# Substitutions in a minibinder against a cupin type-2 domain-containing protein

The starting design is a 63-residue, three-helix minibinder that meets its target, a cupin type-2 domain-containing protein, mainly through its third helix and C-terminus.

Target sequence: MTVPRKINLVQAATDTIKAVWQPHIAGDINDSQVKIAKFGEVFDWHAHANEDEGFLVLQGRIAIDFRDGVVELGEGEFLVVPKSVEHRPRALTHEPIVLMVEPSTTINTGTATSSTRTVTELNRL

Starting sequence: NYDDFSPEAKREFQEILESEGRFEEKLEYFERRAEELERQGRYEELEVVEAMYQFYLQMIRSF

This is the structural model for those sequences.
């Protein structure tokens, strides 16, 4: 057993993340993952059929577009997007740093499928 | 992982990411690209496209 190591998420994102929309895993908590990313100008409209997703802004400001409105989030502000709700995240400031929490979805029974030889994994901090 | 992609692969991925369209259309692009490469026997390039596809799926799930 080793003592768990802390992560300064803003520092780690600044030092490690090279591009917008490039999520990194900060840690696993039971069946969920904590992820971090720099947001870019606008992501694609999408929904998660079976997963709720939490957003926490660590630096900067973002908007999350919904079909019925827009929610803006600044530093320290948090929002849960419920499953099946279509949304579109976007930056309001330059490369905001955002933490996401969601269920783990690494579902293959191994590290690769028979039709692909490459399994792309998210980077870990 | 994304950082291991060649500069050419990164450019292709970024062009798709920045293009107009819904995520389903972008997934279809990767699928058609993979089918073409498989038909042509270009298996090294096929592996790259399949990795881009999986990375894009993980991006969608993360946001």
């Amino acid at each position: 057993m080793t003592v768990p190591r802390k992560i300064n998420l803003v520092q780690a994102a600044t030092d490690t993340i090279k591009a917008v929309w490039q999520p990194h895993i900060a840690g696993d908590i039971n069946d969920s993952q904590v992820k971090i990313a720099k947001f870019g100008e606008v992501f694609d409209w999408h929904a998660h059929a079976n997963e709720d997703e939490g957003f926490l802004v660590l630096q900067g400001r973002i908007a999350i577009d919904f079909r019925d409105g827009v929610v803006e989030l600044g530093e320290g502000e948090f929002l849960v997007v419920p499953k099946s709700v279509e949304h579109r995240p976007r930056a309001l400031t330059h490369e905001p740093i955002v933490l996401m929490v969601e269920p783990s979805t690494t579902i293959n029974t191994g590290t690769a499928t028979s039709s692909t030889r490459t399994v792309t994994e998210l980077n870990r901090l | 992982n994304y950082d291991d992609f060649s500069p050419e692969a990164k450019r292709e991925f970024q062009e798709i990411l920045e293009s107009e369209g819904r995520f389903e259309e972008k997934l279809e692009y990767f699928e058609r690209r993979a089918e073409e490469l498989e038909r042509q026997g270009r298996y090294e390039e096929l592996e790259v496209v399949e990795a881009m596809y999986q990375f894009y799926l993980q991006m969608i799930r993360s946001f």

The binder's terminal Phe63 sits in a pocket lined by target Trp21, Pro23, Ala37, Phe39, Phe43 and Met100. Binder Met59 and Ile60 lie against target Phe43, while binder Lys26 and Tyr56 make polar contacts with target Asp44. All structures and effects on binding are computed, not measured, and reflect how a structure prediction model rates the interface. Each design derives from the best so far, called the parent.

## 1. N1L/R61Q

Binder Asn1 hydrogen-bonds to target Asn123, and binder Arg61 forms a salt bridge with target Glu51. Predicted affinity is essentially unchanged, so the parent stays. Leu1 only grazes the target, while Gln61 hydrogen-bonds to the same glutamate, suggesting that the charge pair is dispensable.

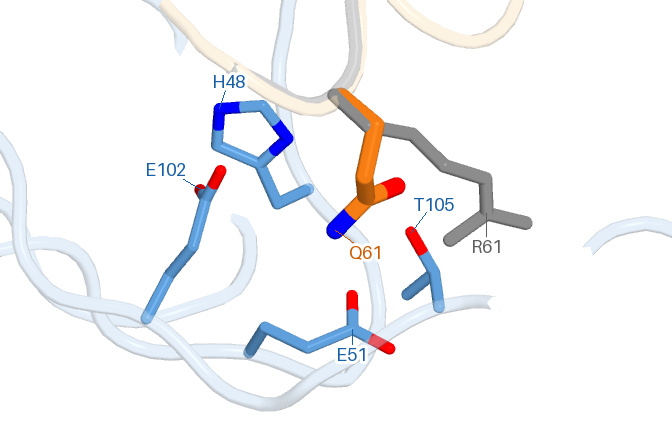
R61Q near target His48, Glu51, Glu102 and Thr105, with the old side chain gray, the new one orange and target residues blue. Throughout, dashed lines are the polar contacts of just the one model drawn; a bond that most other predictions lack is treated as absent in the text.

## 2. F23R/F55T

Binder Phe23 rests on target His46, and binder Phe55 on target Thr120 and Leu122. The predicted effect is neutral, and neither substitution is kept. In a shifted pose, Arg23 pairs with target Asp44, but binder positions 55 and 60 lose their packing. These changes may offset each other.

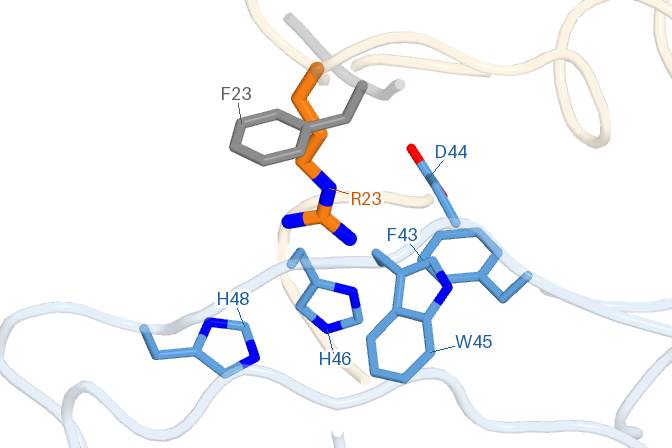
F23R beside target Phe43, Asp44 and His46.

## 3. I60L/S62A

Binder Ile60 contacts target Phe43 and His46, and binder Ser62 hydrogen-bonds to target Lys35. Predicted affinity holds level, leaving the parent in place. Leu60 still meets target Phe43, and the Ala62 backbone bonds to target Glu102, so the serine hydroxyl appears unnecessary.

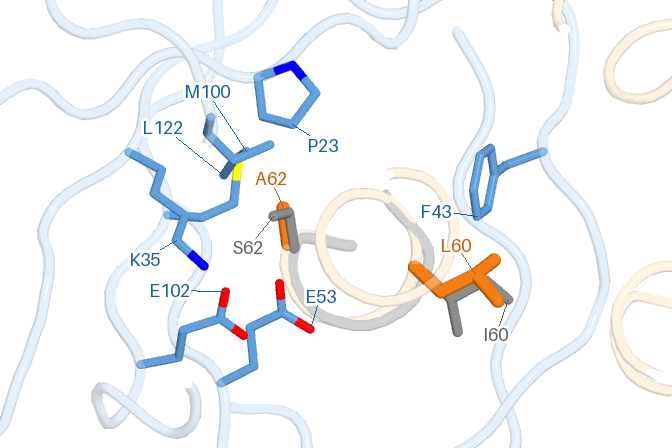
I60L/S62A with target Pro23, Lys35, Phe43 and Glu102.

## 4. R32N/M59Q/R61K

Binder Arg32 has no stable target contact, Met59 lies against target Trp21 and Phe43, and binder Arg61 reaches target Glu51 and Thr105. Predicted affinity increases, and this design becomes the parent. Gln59 keeps the Phe43 contact and hydrogen-bonds to the backbone of target Trp21. That bond plausibly outweighs Lys61 losing the salt bridge and approaching the positive target Lys35, although no substitution is isolated.

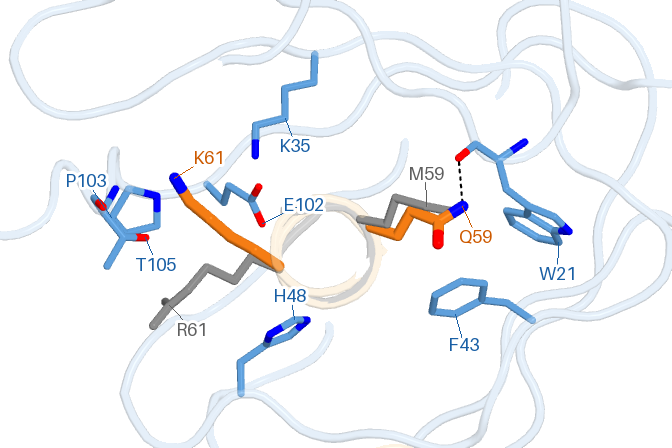
M59Q/R61K with target Trp21, Lys35, Phe43 and Thr105.

## 5. F55V/S62A

Binder Phe55 now only brushes target Trp21, while binder Ser62 touches target Pro23 and Lys35. The pair brings a predicted gain and is carried forward. Val55 settles against target Thr120, and Ala62 retains the proline contact without the bond to lysine. Smaller nonpolar side chains may seat the third helix better.

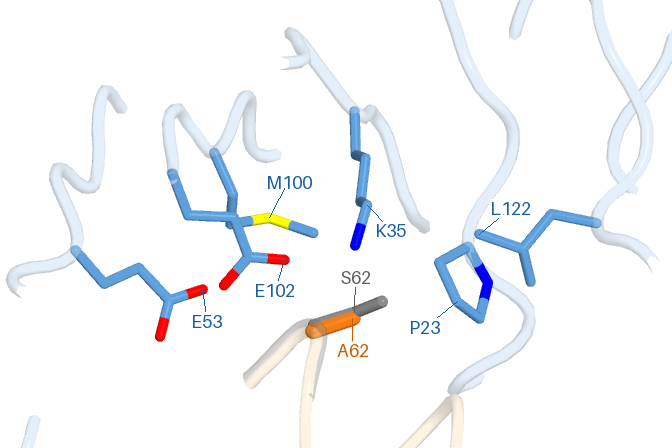
S62A among target Pro23, Lys35, Met100 and Glu102.

## 6. G21R/I60T

Binder Gly21, in a loop, skims target Asp44, and binder Ile60 covers target Phe43 and His46. Predicted affinity decreases sharply, and the parent is retained. No reliable pose emerges, so contacts cannot explain the result. Threonine may be too small and polar for this aromatic patch, or the loop may need glycine's flexibility.

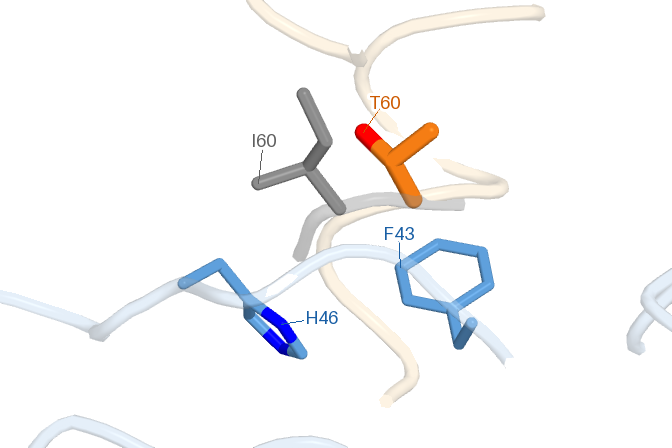
I60T with target Phe43 and His46.

## 7. F23V/L46A

Binder Phe23, in the second helix, leans on target His46, whereas binder Leu46 has no lasting target partner. A predicted gain makes this design the parent. Val23 lies against target Asp44 instead, and Ala46 stays off the interface. Valine may fit this edge more easily, but either substitution could be responsible.

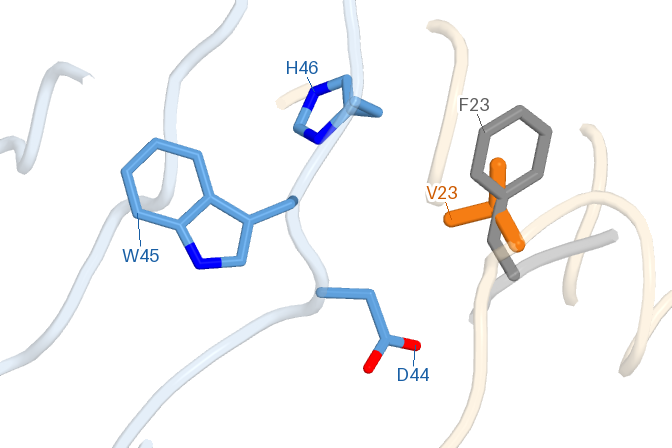
F23V beside target Asp44, Trp45 and His46.

## 8. N1H/G21R/Q59I/K61I

Binder Asn1 and Gln59 hydrogen-bond to target Asn123 and Trp21, respectively; binder Gly21 and Lys61 sit by target Asp44 and Thr105. The predicted loss is large, and the design is set aside. His1 meets target Glu121, Arg21 adds little, and both isoleucines find packing partners. Losing both hydrogen bonds probably contributes, as may the withdrawal of binder Tyr56 and Ile60 from target Phe43.

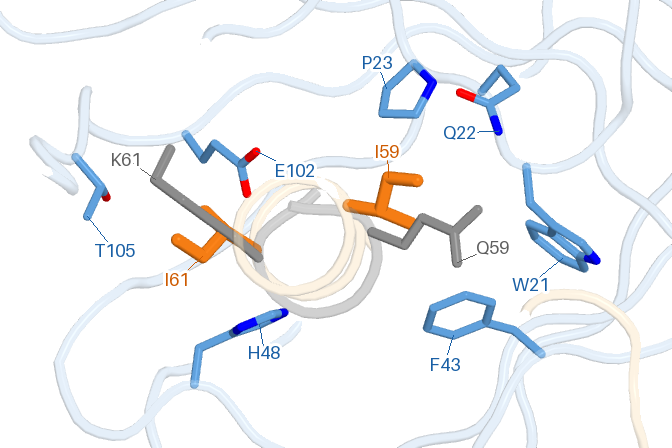
Q59I/K61I with target Trp21, Pro23, Phe43 and Thr105.

## 9. V23T/Y56F/K61L

Binder Val23 touches target Asp44, to which binder Tyr56 hydrogen-bonds, and binder Lys61 rests on target Thr105. Predicted affinity decreases steeply, so the parent stands. The new side chains keep the same packing partners, but Phe56 lacks the hydroxyl that bonds to the aspartate. This may explain the loss, as may placing leucine in polar surroundings.

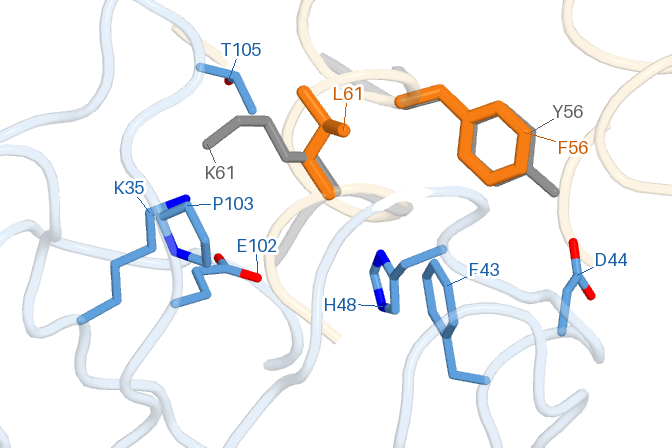
Y56F/K61L with target Lys35, Phe43, Asp44 and Thr105.

## 10. V23R/Q54L/F63Y

Binder Val23 and Gln54 contact target Asp44 and Thr120, respectively, and binder Phe63 fills the pocket. A large predicted loss leaves the parent unchanged. The design cannot be placed with confidence. Because Arg23 is tolerated in design 2, a tyrosine hydroxyl in the nonpolar pocket is a likelier cause, though Leu54 is not excluded.

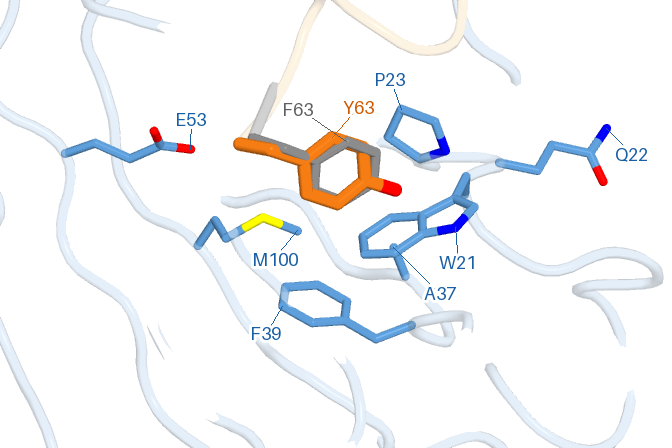
F63Y among target Trp21, Pro23, Ala37, Phe39 and Met100.

## 11. L17Y/E31W/F63Q

Binder Leu17 lightly touches target Asp44, binder Glu31 is off the interface, and Phe63 occupies the pocket. Predicted affinity decreases greatly, and nothing is carried forward. The pose is again uncertain. Glutamine probably cannot replace the ring's hydrophobic packing, although the two added aromatics could also disturb the binder.

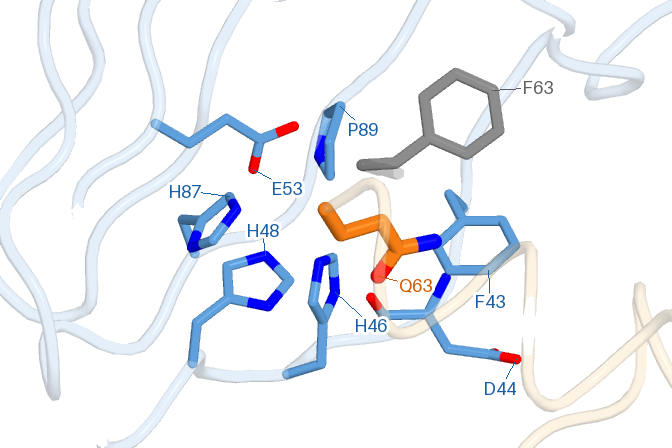
F63Q, overlaid on the parent's pose, with target Phe43, His46, Glu53 and His87.

## 12. I16V/L17M/Y53F/I60L

Binder Ile16 and Tyr53 make no persistent target contact, Leu17 grazes target Asp44, and binder Ile60 spans target Phe43 and His46. Predicted affinity increases, and all four substitutions enter the parent. Contacts at these positions are essentially the same and do not explain the gain; subtler packing or leucine's preference for helices might.

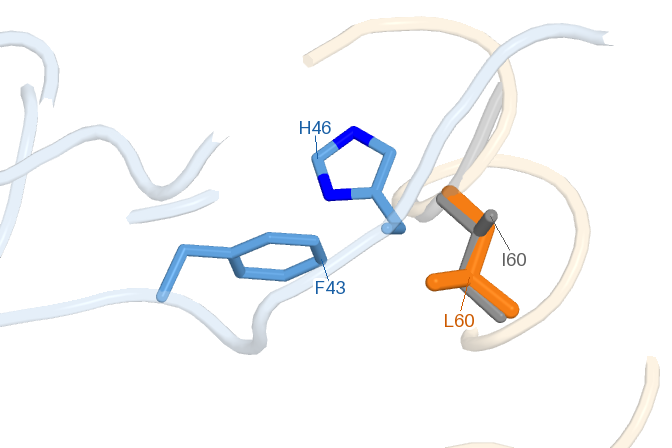
I60L against target Phe43 and His46.

## 13. M17L/Q59M

Binder Met17 just reaches target Asp44, while binder Gln59 bonds to the target Trp21 backbone. The result is a predicted loss, and the parent is kept. Leu17 meets target Phe43, and binder Met59 contacts both that ring and target Trp21. The extra packing apparently fails to replace the amide's hydrogen bond.

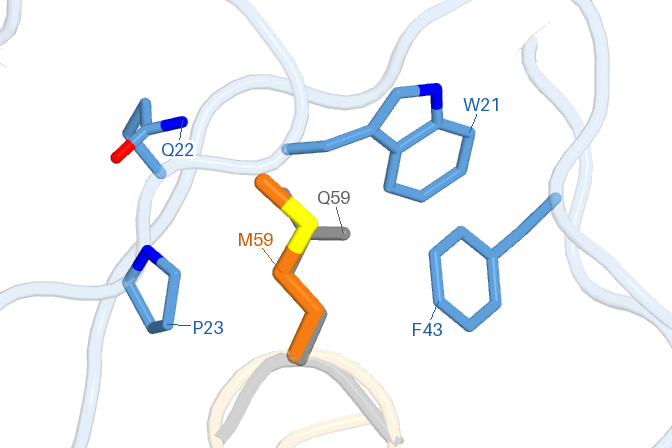
Q59M with target Trp21, Pro23 and Phe43.

## 14. K26N/Q59F

Binder Lys26 forms a salt bridge with target Asp44, and binder Gln59 engages target Trp21 and Phe43. This pair gives a large predicted loss and is dropped. The binder shifts, Asn26 makes no stable contact, and Phe59 moves onto target Gln22, Pro23 and Leu122. Removing two polar anchors together is the likely cause.

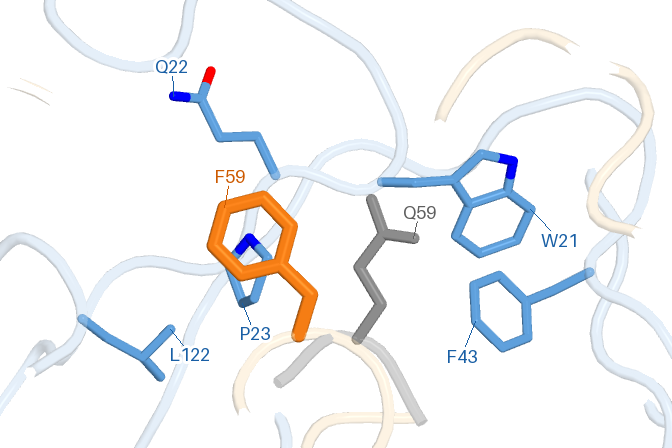
Q59F with target Trp21, Gln22, Pro23 and Leu122.

## 15. V16I/A46L/Q59M/L60I

Binder Val16 and Ala46 lie off the interface, while Gln59 and Leu60 share target Phe43 and reach target Trp21 and His46, respectively. Predicted affinity decreases strongly, so the parent remains. Met59 packs without the backbone bond, Ile60 leaves target Phe43, and binder Tyr2 loses its packing. The missing bond fits designs 8, 13 and 14, though it is never tested alone.

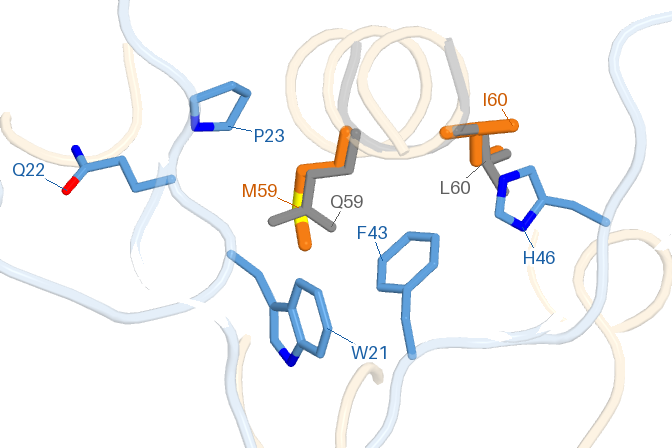
Q59M/L60I with target Trp21, Phe43 and His46.

## 16. Y2Q/E47Q

Binder Tyr2 lies across target Ala19 and Gln22, and binder Glu47 faintly contacts target Arg117 and Thr118. Predicted affinity decreases, and neither substitution is adopted. Gln2 only skims the target, Gln47 has no steady partner, and binder Asn1 and Asp3 lose their bonds to target Asn123. New contacts from the third helix apparently do not compensate; the tyrosine ring may hold the N-terminus in place.

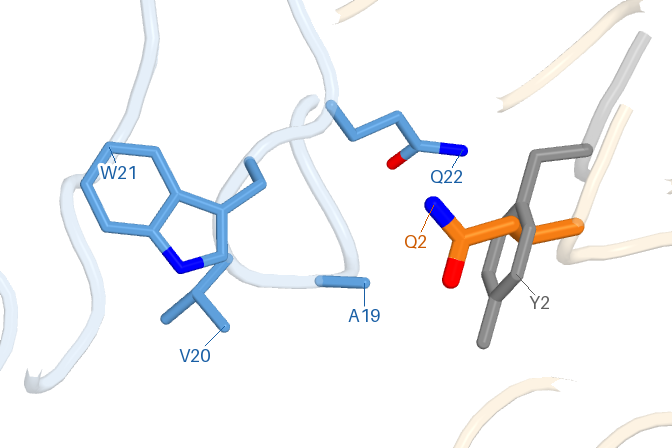
Y2Q beside target Ala19, Val20, Trp21 and Gln22.

## What the target wants from a binder

Design 12 is the best overall, with a confidently modelled interface and a large predicted gain over the start. It accumulates the substitutions of designs 4, 5, 7 and 12.

Final sequence: NYDDFSPEAKREFQEVMESEGRVEEKLEYFENRAEELERQGRYEEAEVVEAMFQVYLQQLKAF

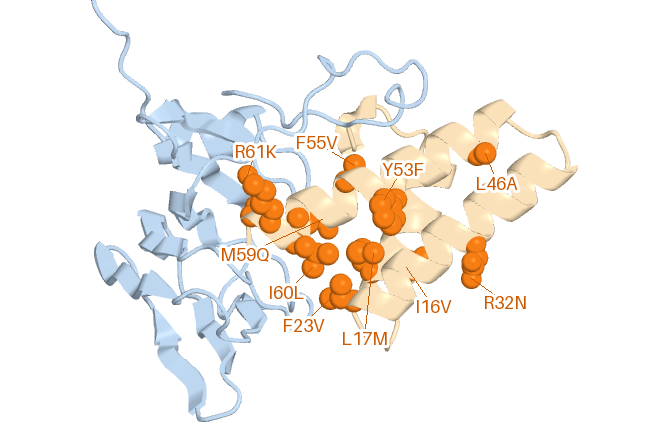
The final complex, with the target pale blue, the binder pale orange and side chains that differ from the start as orange spheres.

The predictions favor a hydrophobic anchor with polar contacts around it. Binder Phe63 fills the pocket while its backbone bonds to target His46 and His87. Nearby, they favor a leucine-sized aliphatic residue at binder position 60 against target Phe43, and a small residue at 62 against target Pro23. The preferred polar groups are the binder's Gln59 amide for the target Trp21 backbone, and the binder's Lys26 charge and Tyr56 hydroxyl for target Asp44. At the edges, the best binder carries Tyr2, compact valines at 23 and 55, and a polar residue at 61.

Predicted losses accompany replacing binder Phe63 or Tyr2, making 59 or 61 hydrophobic, placing threonine at 60 or arginine at 21, and removing either polar partner of target Asp44. Because every design combines substitutions, these preferences for individual positions remain inferences.